# An antibody Fv against a Desulfonema PIN domain protein

Target, from a Desulfonema PIN domain-containing protein: MNNNMENYLLDTNHCIYVINGIDKKTSRKTETEHKVIKKIKTIQSEIFISEVTLGELYFGAANSNRKEYNLKRIELFKQIIMPVTIDEDIWRLFGETKAMLRKRGKSIADMDLLIACTSRIFGFILVTNDKDFDVLPDDFLKENWAE

Starting Fv, heavy chain (HC) and light chain (LC): VH: EVQLVQSGAEVKKPGASVKVSCKASGYTSTSDFVYWVRQAPGQGLEWIGEILPGYTIKNFNEKFKSRATLTVDTSTSTAYLELSSLRSEDTAVYYCARYQRKHYWGQGTLVTVSS VL: DIQMTQSPSSLSASVGDRVTITCKASQNIEFFLAWFQQKPGKAPKGLIYSAKKLQSGVPSRFSGSGSGTDFTLTISSLQPEDFATYYCQQIDIDSITFGQGTKVEIK

A model of the two together, with the target as the first chain:
């Protein structure tokens, strides 16, 4: 199978699978966490996340019983992930896509749409197991690493 | 590009304290870890501790925990290591380093503890 | 505490040789391993982070591999400026640990 060098952008759930899967303080990992970690070990290219995802991760840490521990986990996770800023092209695509979905009677959470638009603008494959992304046009490339 | 510039060499007597500074310039972030390492003559690298300035999170090598103090002045982008109760075994080059993914190192500060 | 063991402690090589240095962790550290180069009288210089990712400005003859407990730094064709001491480093949530170093000397 001949694939181009593919770049991936993880959704927030897959980031959580990675963060929990590498956490040495838990003795048990879910099957999903094992699958996602195994896949990451095979990736030679950079793995990306949106800054929207960073915001969601920081909220999760701030809202947790172990804020400082979870903040450290996020900072360690960032060693293996490259955050992508949201620029004007991403915001323009966001507005256009949201309007198109509304005309079709479809919706997706704004944060999820920003993540997807980031992947689309950069030509990345969005890694997600959330079916809410299925409302997006086919040129939003997706893979599911949790299956 | 990050540059780390450390304070100059120090000569101390046993029982004294030393405070080494590490000023970052260029692109900087309060979410970068700052860690300290020492290298005694002819020896390898020994971690002292780390600080995450944005969160005031500190971790220490237990060997140094009772004698080492790590601080950061975010207004000047300067980190400090203070090591107290110095002994001749503390003679070493002291390095600061910063990382998020890539690692950047200061030039080192020689601290000599003479009897 | 996580121990990092490098092999060999030293080696002699000629310009153009392929050099391989190994680093073994006492526990699974996944891919949280970095490699550093240090020349006499100089500060360490970052080479590799996350086990295999090349730091900016580092020549492509350097590569890192491995995951879990066994890691390798490879220099595909040794150059005169590569004679130095090399260290591996692990980063855990509570600690940072270095290997003891590997001195690469000219033969």
């Amino acid at each position: 199978m001949n694939n181009n060098m593919e770049n991936y952008l993880l959704d927030t759930n897959h980031c959580i699978y990675v963060i929990n899967g590498i956490d040495k303080k838990t003795s048990r990992k879910t099957e999903t966490e094992h699958k996602v970690i195994k896949k990451i070990k095979t990736i030679q290219s950079e793995i990306f996340i949106s800054e929207v995802t960073l915001g969601e991760l920081y909220f999760g840490a701030a809202n947790s019983n172990r804020k400082e521990y979870n903040l450290k986990r996020i900072e360690l996770f960032k060693q293996i992930i490259m955050p992508v800023t949201i620029d004007e092209d991403i915001w323009r695509l966001f507005g256009e896509t949201k309007a198109m979905l509304r005309k079709r009677g479809k919706s997706i959470a704004d944060m999820d749409l920003l993540i997807a638009c980031t992947s689309r603008i950069f030509g990345f494959i969005l890694v997600t197991n959330d079916k809410d992304f299925d409302v997006l046009p086919d040129d939003f490339l997706k893979e599911n690493w949790a299956e | 590009e990050v540059q780390l510039v450390q304070s100059g060499a120090e000569v101390k007597k046993p029982g004294a304290s030393v405070k080494v500074s590490c000023k970052a310039s260029g692109y900087t972030s309060t979410s970068d870890f700052v860690y300290w390492v020492r290298q005694a003559p002819g020896q390898g690298l020994e971690w002292i501790g780390e600080i995450l300035p944005g969160y005031t999170i500190k971790n220490f090598n237990e060997k140094f925990k009772s004698r080492a103090t790590l601080t950061v002045d975010t207004s000047t982008s300067t980190a400090y290591l203070e090591l107290s109760s110095l002994r001749s075994e503390d003679t070493a080059v002291y390095y600061c380093a910063r990382y998020q993914r890539k690692h950047y190192w200061g030039q080192g500060t020689l601290v000599t503890v003479s009897s | 505490d996580i121990q990092m063991t490098q092999s060999p402690s030293s080696l002699s090589a000629s310009v153009g040789d392929r050099v391989t240095i190994t680093c073994k962790a006492s526990q699974n550290i996944e891919f949280f391993l970095a490699w550093f180069q240090q020349k006499p009288g100089k500060a360490p210089k970052g080479l590799i982070y996350s086990a295999k990712k090349l730091q900016s400005g580092v020549p492509s003859r350097f590569s890192g591999s491995g995951s879990g407990t066994d890691f390798t730094l490879t220099i595909s064709s040794l150059q005169p400026e590569d004679f130095a001491t090399y260290y591996c480093q692990q980063i855990d949530i509570d600690s940072i640990t270095f290997g003891q170093g590997t001195k690469v000397e000219i033969k």

The site centred on the target helix spanning E68 to I80, flanked by I22, K24 and the stretch from I40 to E46. Binder residues are marked HC or LC and numbered sequentially along each chain; unmarked residues are the target's. All structures and binding outcomes were computed predictions, not measurements.

## LC CDR1 and the I40 patch

Round 1 combined LC E30->D, LC F31->H and LC D92->P. The glutamate had touched I22 and paired with K41, the phenylalanine had lain against I40, K41 and I80, and the aspartate had met K24. The variant was predicted to bind worse. It adopted a different pose, with LC D30 lacking a steady partner, LC H31 hydrogen-bonding to K39 and the LC P92 backbone to K41. The shift obscured each change's role.

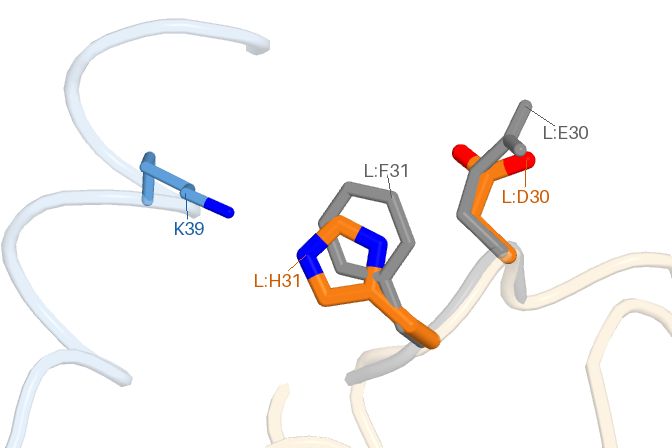
LC F31->H and LC E30->D near K39, with the old binder laid onto the new pose (old side chains gray, new orange, target blue). The close-ups each come from a single predicted structure, whose polar contacts are dashed; a bond that most other predictions lack is treated as absent in the text.

Round 2 tried LC I29->F, where there had been no steady contact, and LC F31->L, on the I40 patch. Swapped in, the pair boosted predicted binding, and the variant became the incumbent. LC F29 reached K24, while LC L31 kept I40 and I80, although HC E50 lost its salt bridge to K72. Leucine may have preserved the hydrophobic fit with less bulk, but either change could have been responsible.

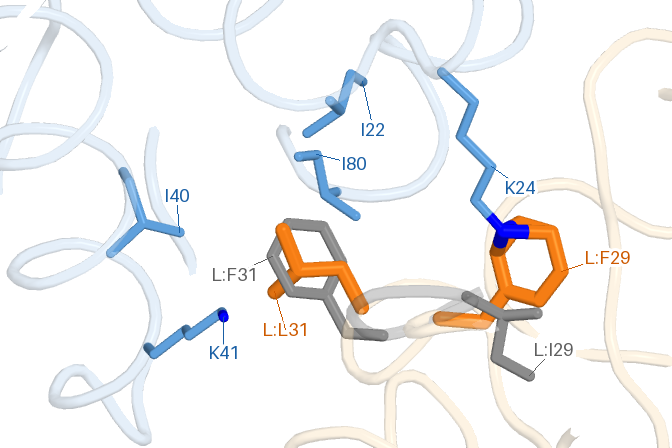
LC F31->L and LC I29->F with I22, K24, I40, K41 and I80.

## Around Q79

Round 3 made HC F33->V and HC Y99->N, removing rings that had both rested on Q79, the first also on E75. The predicted call was better, and both were carried forward. HC V33 only grazed E75 and HC N99 had no steady partner, but HC Q100 and LC I91 now packed against Q79. Smaller side chains perhaps let their neighbours settle closer.

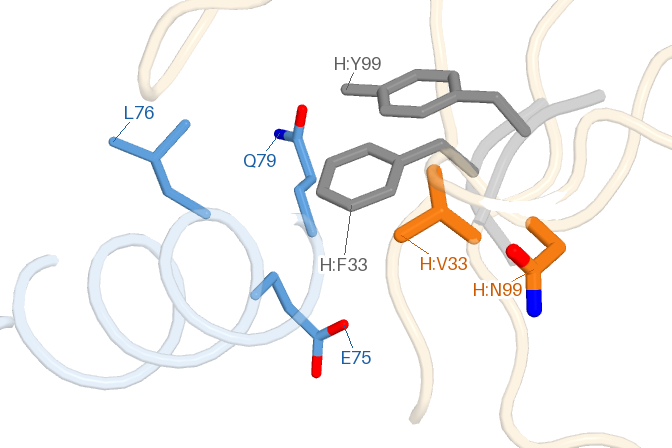
HC F33->V and HC Y99->N beside E75, L76 and Q79.

Round 4 brought HC R101->N, LC E30->K and LC I91->L. The arginine had paired with E46 and the glutamate with K41, while the arginine and isoleucine both touched Q79. Carrying these, the binder was severely impaired in predicted binding, and no reliable pose emerged. Removing two salt bridges and placing a lysine near K41 plausibly spoiled the charge match.

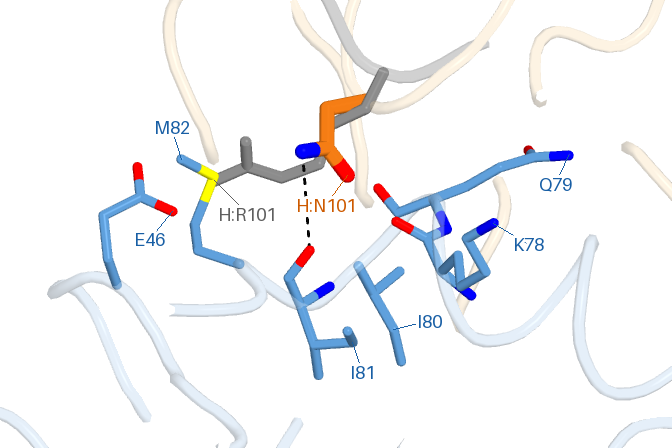
HC R101->N with E46 and the stretch from K78 to M82.

Round 5 paired HC P53->I with LC F32->L. The proline had rested on E75, and the ring had spanned I22, L76, Q79 and I80. Predicted affinity fell. HC I53 made no steady contact, and LC L32 kept every partner except I22. Leucine may have been too short to bridge the patch, though the proline's loss could also have mattered.

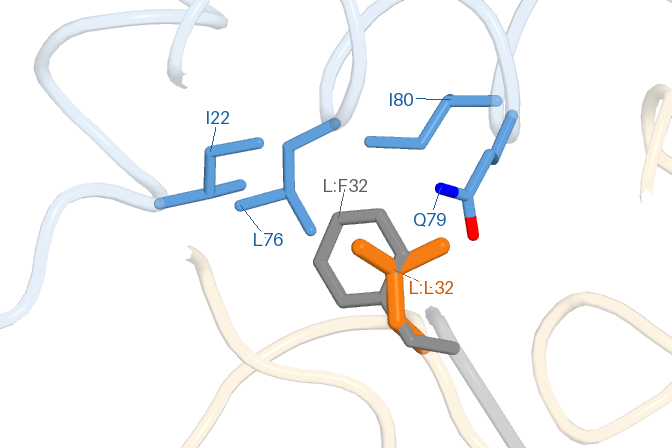
LC F32->L among I22, L76, Q79 and I80.

Round 6 tried LC F32->N on the same patch, with LC S50->D, where the serine had just brushed I80. This variant was expected to bind far worse, and it could not be placed with confidence. A polar amide and a carboxylate likely suited this largely hydrophobic surface poorly.

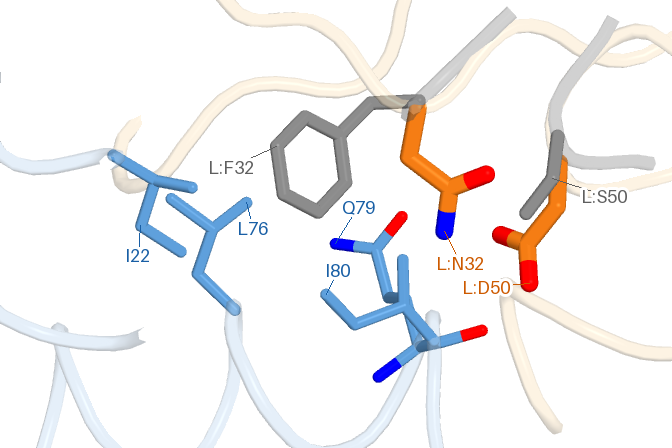
LC F32->N and LC S50->D near I22, L76, Q79 and I80, with the variant laid onto the earlier design's pose.

## The flanks at E46 and K72

Round 7 introduced LC L31->Y and LC Y49->V. The leucine had contacted I40 and I80, and the framework tyrosine had hydrogen-bonded to E46. Together they sharply impaired modelled binding. LC Y31 kept both contacts and added K41, but LC V49 lost E46, and several HC CDR2 contacts slipped. The missing hydroxyl at LC 49 or the added bulk at LC 31 could explain this.

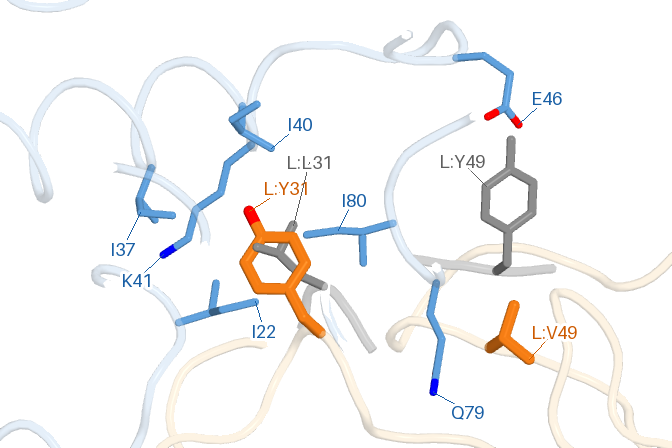
LC L31->Y and LC Y49->V with I40, K41, E46 and I80.

Round 8 joined HC I57->F, at a residue lying along E68, L71 and K72, with LC F32->S, at the ring spanning I22 to I80. The prediction came out far worse. HC F57 lost L71 but made a backbone hydrogen bond to E68, while LC S32 merely skimmed Q79. Uncovering the hydrophobic patch was the likelier cause, consistent with rounds 5 and 6.

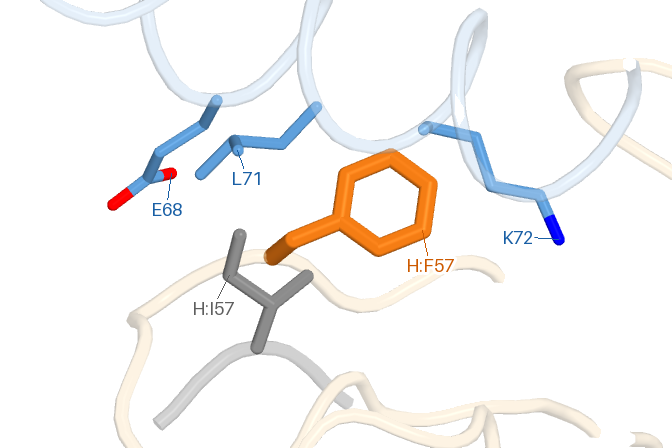
HC I57->F against E68, L71 and K72.

Round 9 made HC Q100->H, LC F29->I (a reversion) and LC K53->M. The glutamine had hydrogen-bonded to Q79, the ring had touched K24, and the lysine had met Q44 and the S45 backbone. With these changes, predicted binding improved, giving a new incumbent. HC H100 and LC I29 had no steady contacts, but LC M53 lay against S45 and E46. HC N99 took up a hydrogen bond to Q79 and HC R101 reached M82, while LC L31 left I40 and I80. The gain may have come from this broader resettling.

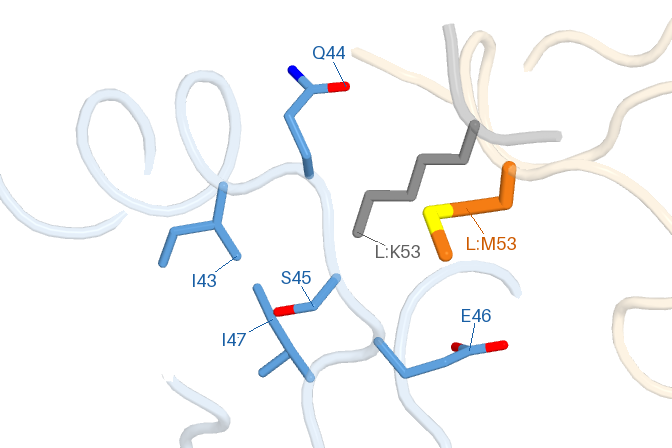
LC K53->M beside Q44, S45 and E46.

Round 10 tested HC I57->Y, again along E68, L71 and K72, and LC Y49->R, at the hydrogen bond to E46. The result was a predicted affinity loss. HC Y57 kept only K72. LC R49 paired with E46 and bonded to the Q79 backbone, but HC R101 lost its own bridge to E46. The arginines may have competed for one carboxylate, and the ring seemed to fit the helix less well than isoleucine.

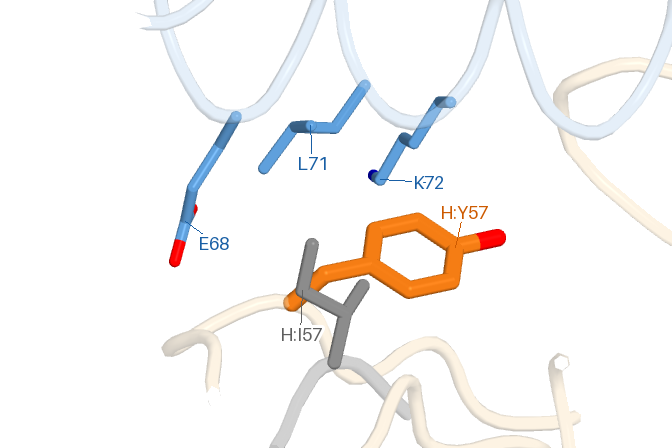
HC I57->Y with E68, L71 and K72.

Round 11 combined HC S31->N, HC L52->F and LC L31->F. The serine had grazed E75 and K78, the HC leucine had packed against K72 and E75, and the LC leucine against K41. The variant was computed to bind worse. Both rings kept their predecessors' partners, HC N31 brushed only K78, and LC M53 lost E46. These small differences did not clearly explain the drop.

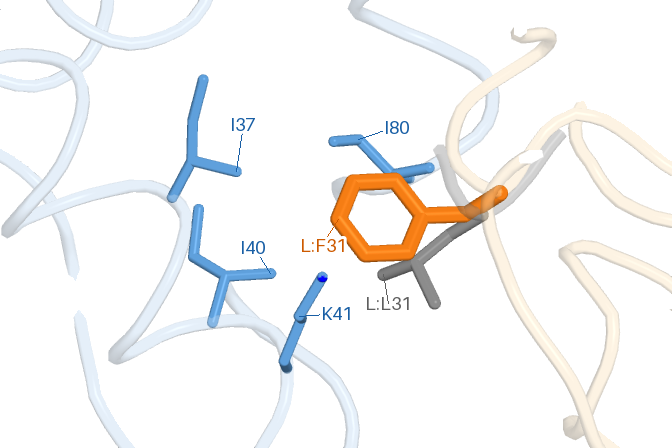
LC L31->F near I37, I40, K41 and I80.

## The charged rim

Round 12 made HC P53->N and LC D92->S, replacing a proline on E75 and an aspartate paired with K24. Swapped into the incumbent, they left predicted binding about the same and were not kept. HC N53 lightly touched Y58, L71 and E75, LC S92 brushed L76, and HC R101 gained a bond to the I81 backbone. The K24 bridge thus seemed dispensable, unless other effects offset its loss.

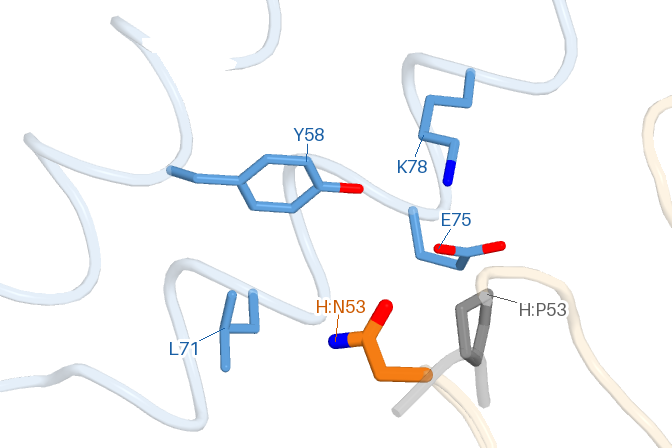
HC P53->N with Y58, L71, E75 and K78.

Round 13 tried HC R101->Y, LC N28->Y and LC D92->L. The arginine had paired with E46 and lain across Q79, I81 and M82; the asparagine had grazed K24 and K29; the aspartate had bridged to K24. The computed verdict was far worse. HC Y101 kept only Q79 and M82, LC Y28 packed against K24 and K25, and LC L92 skimmed D23 and L76. Given rounds 4 and 12, losing the arginine was the leading suspect.

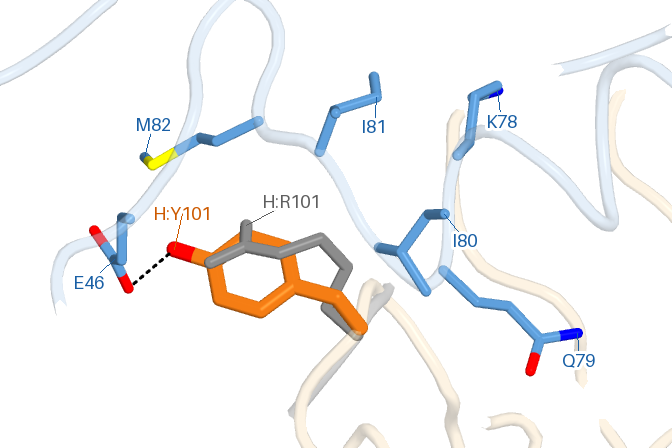
HC R101->Y with E46, Q79, I81 and M82.

Round 14 paired HC N99->R with LC K52->V. The asparagine had hydrogen-bonded to Q79, and the lysine to the backbone of I40, K41 and I43. Carrying both, the binder fell behind the incumbent in predicted binding. HC R99 kept the Q79 bond, but LC V52 only brushed Q44. Valine cannot donate to carbonyls at a helix end as lysine does, which probably contributed.

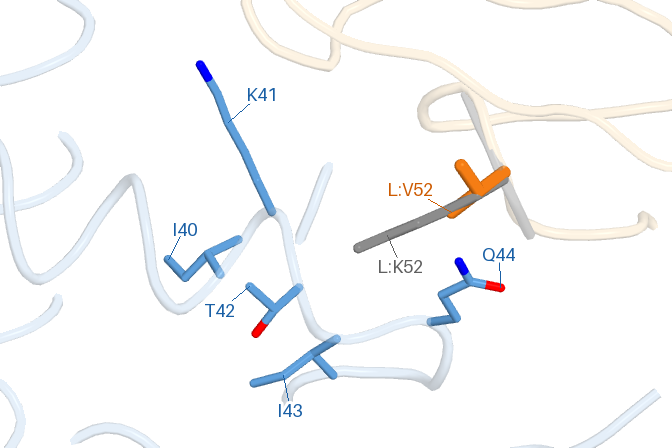
LC K52->V beside the stretch from I40 to Q44.

Round 15 made LC M53->T and LC D92->W, replacing contacts with S45 and E46 and the K24 bridge. Modelled affinity declined. LC T53 had no steady partner, while LC W92 spread over I22, T26 and L76, and LC E30 lost I22. Threonine was perhaps too short, or tryptophan crowded its neighbours.

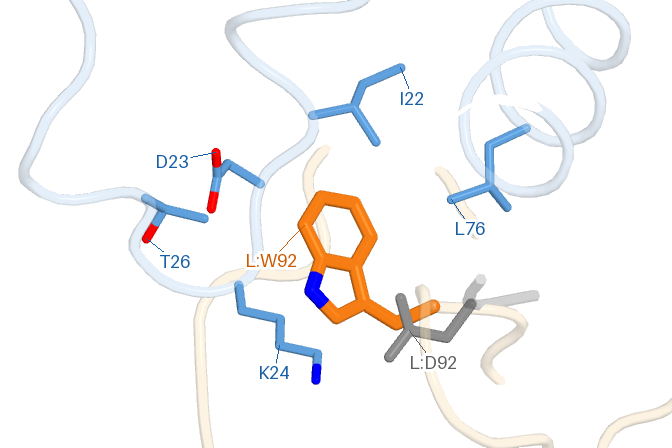
LC D92->W among I22, K24, T26 and L76.

## The whole interface

The best design came from round 9. It carried HC F33->V, HC Y99->N, HC Q100->H, LC F31->L and LC K53->M, and was predicted to bind far better than the start, with a confidently modelled interface.

Final sequence: VH: EVQLVQSGAEVKKPGASVKVSCKASGYTSTSDVVYWVRQAPGQGLEWIGEILPGYTIKNFNEKFKSRATLTVDTSTSTAYLELSSLRSEDTAVYYCARNHRKHYWGQGTLVTVSS VL: DIQMTQSPSSLSASVGDRVTITCKASQNIELFLAWFQQKPGKAPKGLIYSAKMLQSGVPSRFSGSGSGTDFTLTISSLQPEDFATYYCQQIDIDSITFGQGTKVEIK

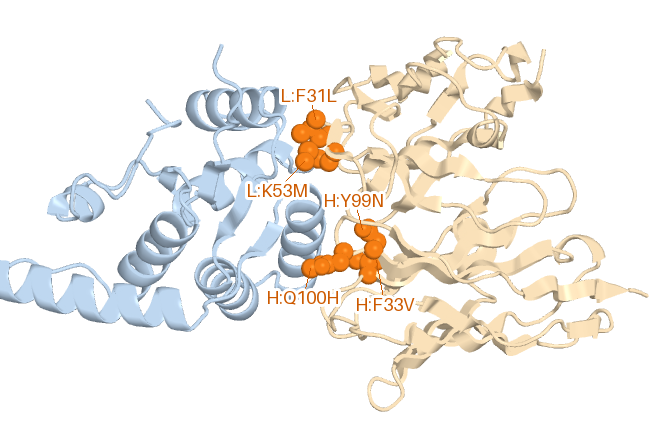
The final complex, with the target pale blue, the binder pale orange and side chains differing from the start as orange spheres.

Because changes always came in groups, preferences at single positions remained inferences. The predictions favored phenylalanine at LC 32 to cover I22, L76 and I80, and arginine at HC 101 to pair with E46 while lying across Q79, I81 and M82. Around these, they favored an acid at LC 30 facing K41, lysine at LC 52 for the backbone from I40 to I43, and tyrosine at LC 49 for E46.

Aliphatic side chains fared best at LC 31, HC 52 and HC 57, as did methionine at LC 53 and smaller residues at HC 33 and HC 99. HC 53 and LC 92 appeared to tolerate small polar replacements. The predictions argued against shrinking LC F32, replacing HC R101, adding a second arginine at E46, or putting rings where aliphatic residues already fitted.